The target is a bacterial Cu-Zn superoxide dismutase.

Target sequence: MRRKPLCKTIVASFISLILTSAYAATTVPMYMIDAKGQGKSIGSIKIEDSLCGVLITPDLHDLPPGLHGFHVHQKPSCGDRGMAAGDHLDPDETGEHNGPYRKLGHLGDLPVLVVDQAGNATIPTLAPRFKLSKLNGHSIIIHEEGDNYADSPKKLGGGGPRIACGIIGEGAL

Starting minibinder: MFYRSNSEEALEFVQRLQRMSEEEIEAFFRELREAGLLPLQLVFRKGGRRFVFFAWEDEDEGEFQFELFEIA

Co-folded model of the target and the binder:
């Protein structure tokens, strides 16, 4: 029987100093998408390994308020109004959009991005199915609409148009 | 997706979990799942430090997973 280690880490975090080890981290610059390609900067996303996956900490501004589809896409390109990024990262070729908490489905499907009424996204989230090493050579896309983590009633969670994009690894050098 | 801001309620919630047995935590998260409250994210402060707590269900095992982070 091959049972994955369960991630249950709460016991000592308040009582003892949380020891920071040198986790791998990168910062992804993010830009709006317009008809001519890369638009204005909207800030950046920090992605760092954690015990249970990757911790994603956005520092973004000038986005429409609400929930947005938030996905790693196959190709490290933001051209062609984001279409050059290709499809959601899906190394197992599942062909399914099942959200970030199910094994079967696009690996690149992240927890939705939360944008406040001032247009800022600063709320951290955890993507539990991979480590940062899986993300090099790919891109991050923010979609106009939300994500219900299913292909029904609309395909790909209903995220619709790609409105922002960043290339993973470019911000490091 | 369920989110709560940093509040005394979020801190108390996490501290309550820290006092529970594994069996009690499982029963509690099963109730949250049935109420549609997973995945869960809580942001809170303690002693001038900020924290985020995540809880979700592992699809493969039907087991609840969670991690607590200190954030800047």
């Amino acid at each position: 029987m091959r049972r994955k280690p369960l991630c249950k880490t709460i016991v000592a975090s308040f009582i003892s100093l949380i020891l920071t080890s040198a986790y791998a981290a990168t910062t992804v610059p993010m830009y709006m998408i317009d008809a001519k390609g890369q638009g204005k900067s909207i800030g950046s996303i920090k992605i760092e390994d954690s015990l249970c996956g990757v911790l994603i900490t956005p520092d973004l501004h000038d986005l429409p308020p609400g929930l947005h589809g938030f996905h790693v896409h196959q190709k490290p390109s933001c051209g062609d109004r984001g279409m050059a990024a290709g499809d959601h990262l899906d190394p197992d070729e599942t062909g399914e959009h099942n959200g970030p908490y199910r094994k079967l489905g696009h690996l690149g499907d992240l927890p939705v991005l939360v944008v406040d009424q001032a247009g800022n996204a600063t709320i951290p989230t955890l993507a539990p199915r991979f480590k940062l090493s899986k993300l090099n050579g790919h891109s991050i896309i923010i979609h106009e609409e939300g994500d219900n983590y299913a292909d029904s009633p609309k395909k790909l969670g209903g995220g619709g148009p790609r409105i922002a994009c960043g290339i993973i690894g470019e911000g490091a050098l | 997706m369920f989110y709560r801001s940093n509040s005394e309620e979020a801190l108390e919630f996490v501290q309550r979990l820290q006092r529970m047995s594994e069996e009690e935590i499982e029963a509690f998260f099963r109730e949250l799942r049935e109420a549609g409250l997973l995945p869960l994210q809580l942001v809170f402060r303690k002693g001038g430090r900020r924290f985020v707590f995540f809880a979700w269900e592992d699809e493969d095992e039907g087991e609840f997973q969670f991690e607590l982070f200190e954030i800047a």

Every structure here, like every gain, loss or neutral effect, is computed rather than measured.

What does E22K, a charge reversal in the binder's second helix, do? Predicted binding is essentially unchanged. Neither version settles reliably on the target, so there are no contacts to compare. The starting design remains the reference, the best design so far.

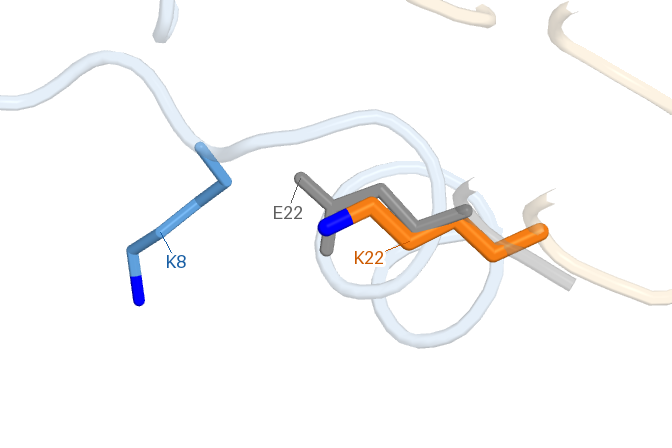
E22K with target K8, showing the old side chain in gray, the new in orange and the target in blue. Throughout, dashed lines are the polar contacts of just the one model drawn; the text counts only contacts that most of the models share.

How does W56I/E63D, in strands 3 and 4, fare? It scores about level with the reference and is dropped. With a smaller hydrophobic residue and a shorter acid, the binder's placement is still uncertain.

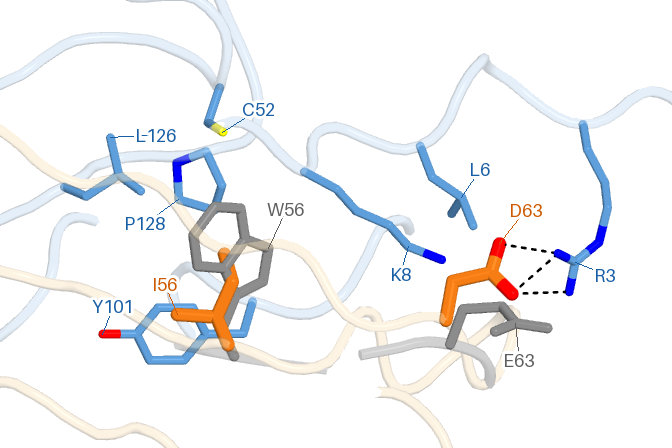
W56I/E63D with target residues including L6, C52, Y101 and L126.

What comes of E61D/Q65G, in a loop and the following strand 4? Predicted binding is improved, and this mutant becomes the reference. A definite pose emerges, in which D61 forms a salt bridge with target K103 and G65 grazes target C7. The shorter acid may suit the lysine, or removing the glutamine may let the strand approach, but neither edit is tested alone.

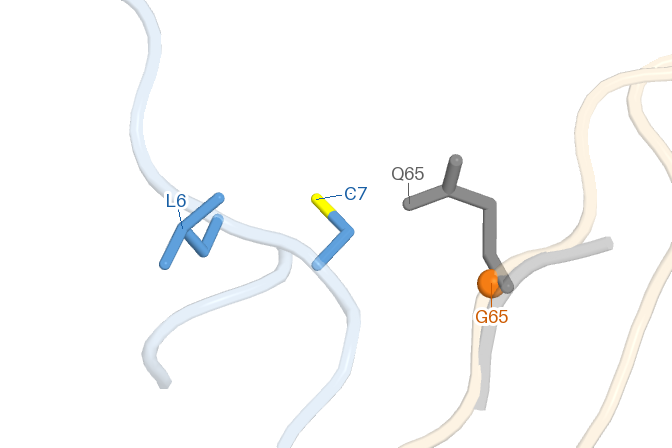
Q65G with target L6 and C7.

What if helix 1 and strand 3 receive L17K/F51V? The mutant scores below the reference. L17 rested against target I10 and F51 against target F14, but neither replacement keeps a lasting contact. The binder shifts, gaining a hydrogen bond from R50 to the backbone of target T122, while its V14, Q18 and F44 lose their hold on target I10 and F14. Added charge and lost bulk probably suit this hydrophobic patch poorly.

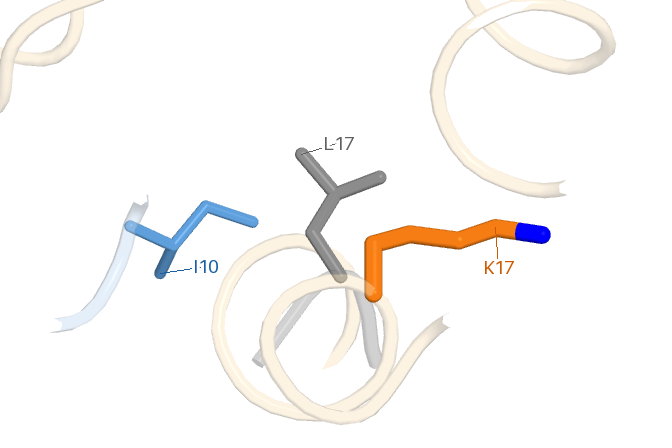
L17K with target I10.

Does Q41T, in strand 2, make a difference? It improves predicted binding and is carried forward. Q41 hydrogen-bonded to the backbone of target P124, whereas T41 only brushes target I123 and P124, and binder F69 leaves target L126. These losses do not explain the gain, though threonine's preference for strands might.

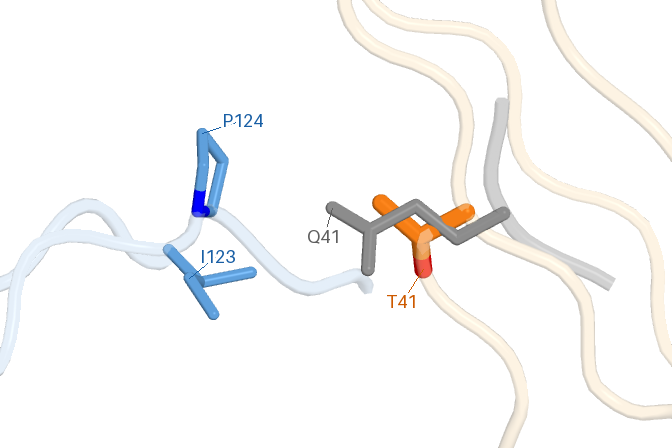
Q41T with target I123 and P124.

How does strand 4 respond to F66M/E67L? Predicted binding is reduced. F66 paired its backbone with target C7 and T9, while E67 hydrogen-bonded to target S50 and the backbone of target L51 and C52. Those bonds vanish, leaving M66 against target V11 and L67 against target C52 and L126, and helix 1 loses its packing on target I10. Nonpolar contact seems a poor substitute for this network.

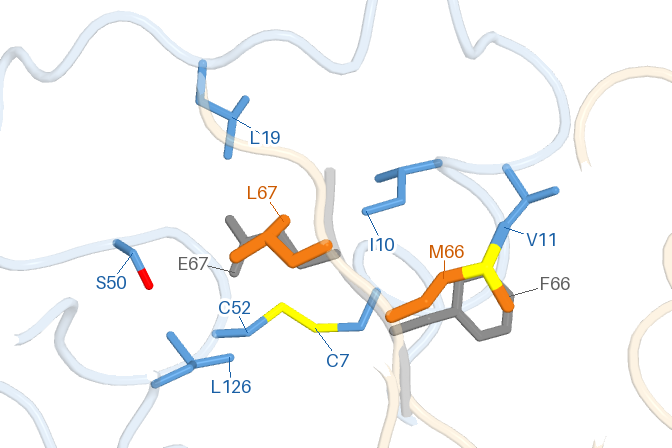
F66M/E67L with target residues including C7, V11, S50 and C52.

What follows from F51Y/F53R, both in strand 3? The mutant scores far below the reference. The phenylalanines lay on target F14 and I10, respectively, and now the binder cannot be placed with confidence. A charged arginine beside the target's isoleucine is a plausible cause, although the tyrosine hydroxyl may contribute.

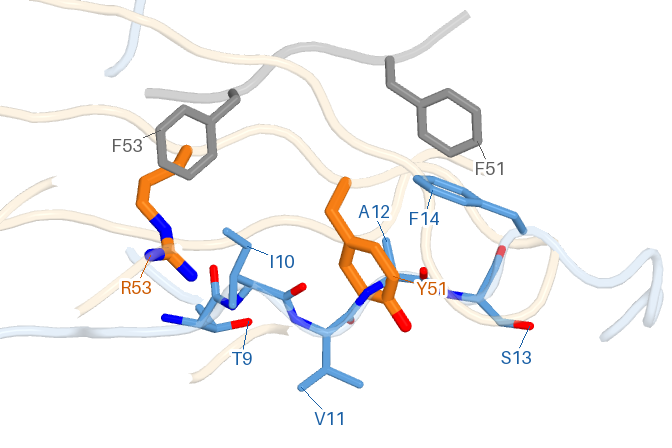
F51Y/F53R laid onto the reference pose, with target T9 through F14.

What happens when G65D puts a side chain back at this position in strand 4? Predicted binding is reduced. G65 only skimmed target L6 and C7, while D65 packs against target C7 and makes a salt bridge with target K8. However, binder E26 loses its own bridge to that lysine, and binder D58 separates from target K103. A new charge pair may cost more than it brings.

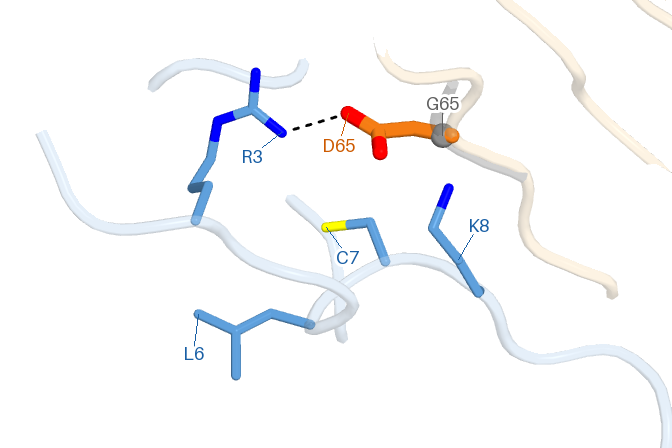
G65D with target R3, L6, C7 and K8.

Where does R4L/I25R, in strand 1 and helix 2, land? It scores above the reference and replaces it. Position 4 has no lasting target contact before or after, and R25 adds just a glancing touch on target I10. Binder F69 also reaches target E48, but these small changes leave the improvement largely unexplained.

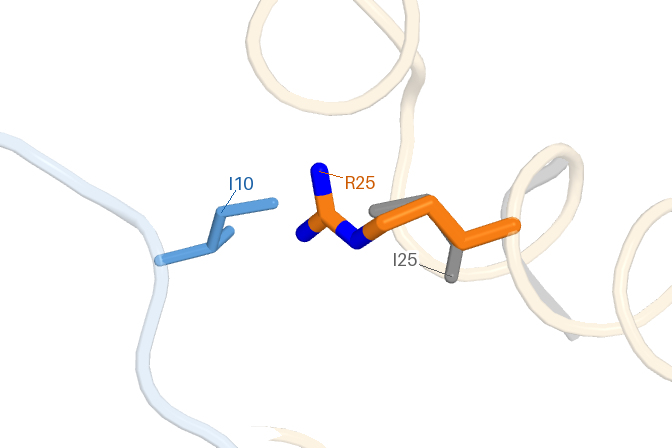
I25R with target I10.

What does the hydroxyl added by F66Y do in strand 4? It leaves predicted binding about unchanged, and F66 stays. Tyrosine keeps the backbone bonds to target C7 and T9 and the packing along target K8, T9 and I10, so either ring appears to serve. Binder D61 loses a salt bridge to target R3 at no evident cost.

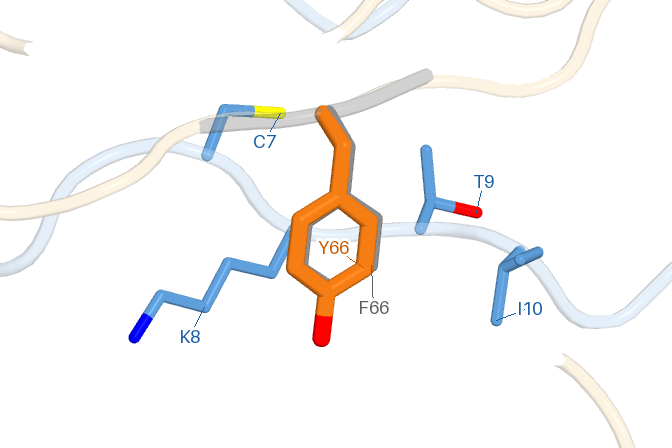
F66Y with target C7, K8, T9 and I10.

How about E57Y, which trades an acid for a ring in strand 3? This mutant scores below the reference. Either residue only grazes target Y101, so the effect is probably indirect. Binder M1, W56 and D58 lose packing on target V114, L6 and K103, respectively, although binder D60 gains some on that lysine.

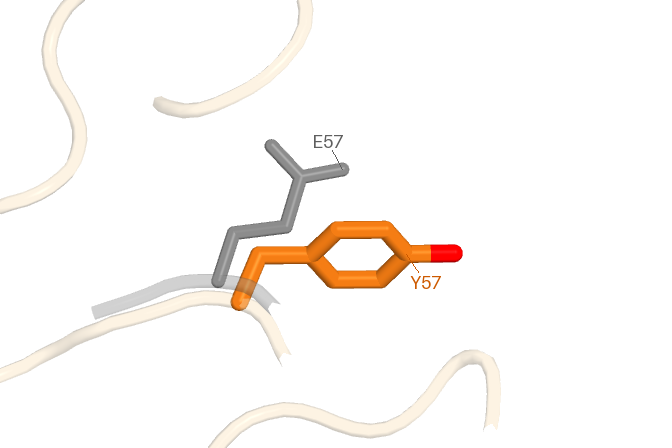
E57Y, with no target residue near enough to draw.

What is the effect of F64Y, in strand 4? Predicted binding is much the same, and the edit is not kept. F64 brushed target L6 and K8, whereas Y64 lies against that lysine and bonds to it through its own backbone. Lost salt bridges, from binder E26 to target K8 and binder D61 to target R3, may offset this.

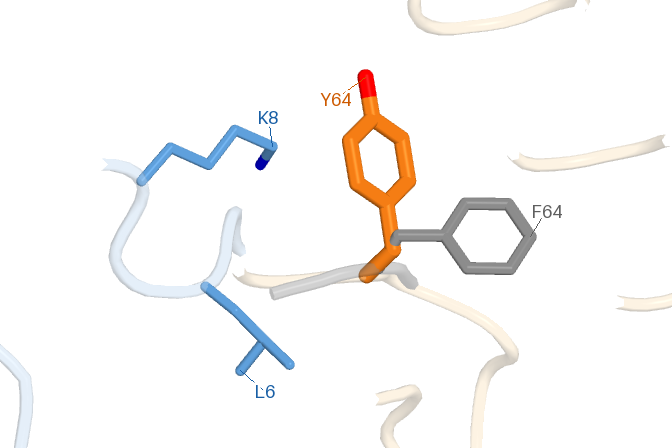
F64Y with target L6 and K8.

Does shrinking residues in strands 2 and 3 with F44V/D58S matter? The mutant scores roughly level, so the reference stands. V44 still meets target F14, while S58 keeps target L6 but gives up the salt bridge to target K103. Helix 1 gains packing on target F14, perhaps compensating for this and for binder F54 leaving target L55 and P124.

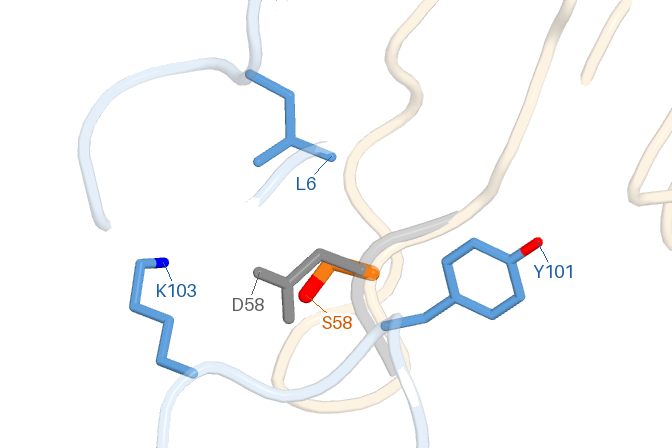
D58S with target L6, Y101 and K103.

What results from E26K/F44P, in helix 2 and strand 2? Predicted binding is greatly reduced. The salt bridge from E26 to target K8 and the packing of F44 on target F14 both disappear, and helix 1 loses packing on target I10. Earlier mutants tolerate losing that bridge or that ring, which points to proline disrupting the strand, though repulsion between lysines could also matter.

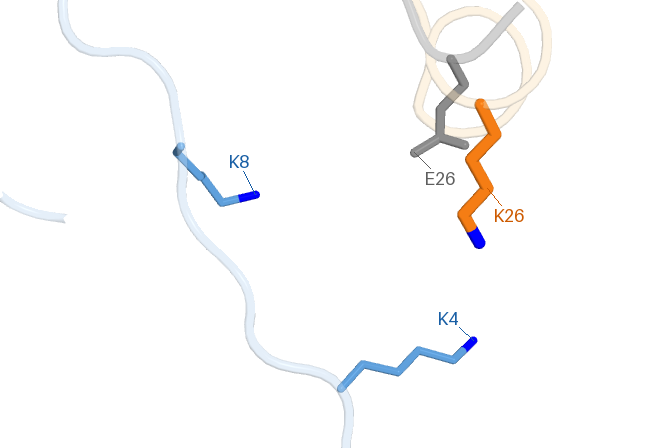
E26K with target K4 and K8.

How does L42A/F69V, trimming side chains in strands 2 and 4, compare? It scores above the reference, and both edits are kept. Position 42 makes no stable target contact in either form. F69 lay against target Y23, E48, S50 and L55, whereas V69 merely skims target S13 and L55. The contacts do not account for the gain, and neither edit can be singled out.

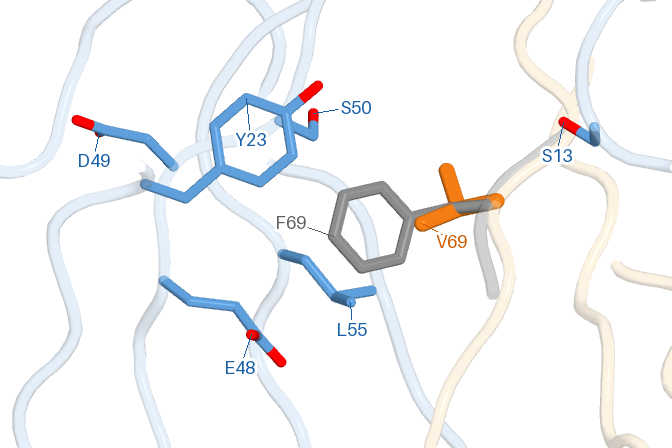
F69V with target residues including S13, Y23, E48 and L55.

What about Y3F/F54H, in strands 1 and 3? Predicted binding is reduced. F3 meets target I123 as Y3 did, but where F54 covered target L55, P124, T125 and L126, H54 retains only the last. The more polar histidine probably fits this largely nonpolar surface less well, even though binder V43 and V52 pick up target P124.

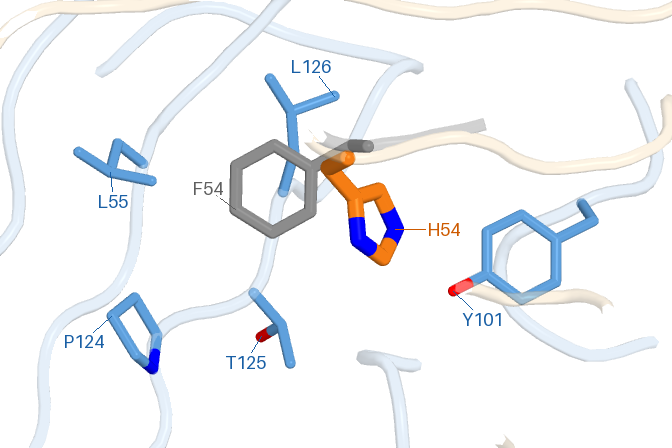
F54H with target L55, Y101, P124, T125 and L126.

What does K46H/F66Y, in strands 2 and 4, change? Predicted binding is practically unchanged, so the reference stays. H46 rests on target F14 as K46 did, suggesting that this contact needs no full positive charge. Y66 again preserves the backbone pairing with target C7 and T9.

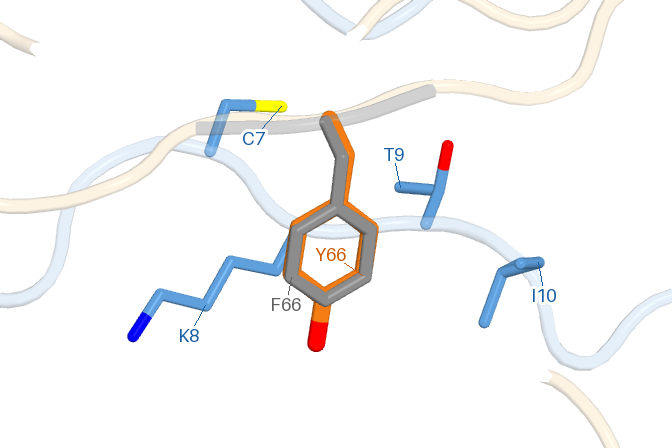
F66Y with target C7 through I10.

The best design overall carries R4L/I25R/Q41T/L42A/E61D/Q65G/F69V. It scores far above the start and has a confidently predicted interface.

Final sequence: MFYLSNSEEALEFVQRLQRMSEEEREAFFRELREAGLLPLTAVFRKGGRRFVFFAWEDEDDGEFGFELVEIA

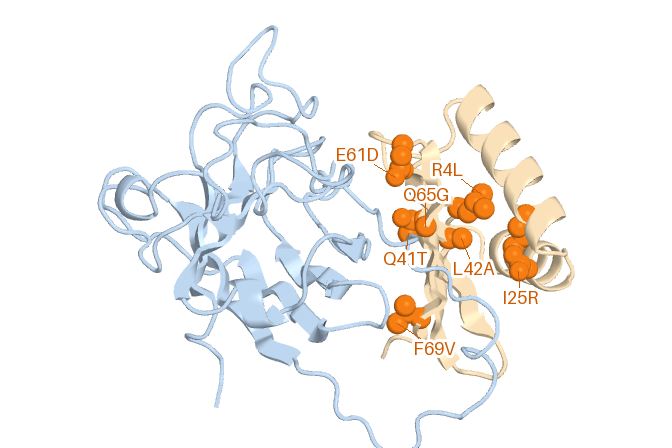
The final complex, with the target pale blue, the binder pale orange and side chains that differ from the start as orange spheres.

Against this target, the predictions favor hydrophobic cover for two patches. Binder V14, L17, F53 and L68 gather around target I10, with binder F44, K46 and F51 on target F14. Binder F54 and W56 cover the surface around target L126. They also favor backbone pairing between strand 4 and target C7 and T9, with phenylalanine or tyrosine at binder position 66 and a hydrogen-bonding E67 beside target S50. The binder's acidic run from D58 to D61 complements target R102 and K103.

Smaller residues are favored at binder positions 41 and 65, and possibly at 42 and 69, which change only together. The changes to avoid, mostly inferred from paired edits, are charged or polar replacements at binder positions 17, 53 and 54, leucine at 67 and proline in strand 2. Single edits also argue against tyrosine at 57 and against aspartate at 65, despite the salt bridge that aspartate makes.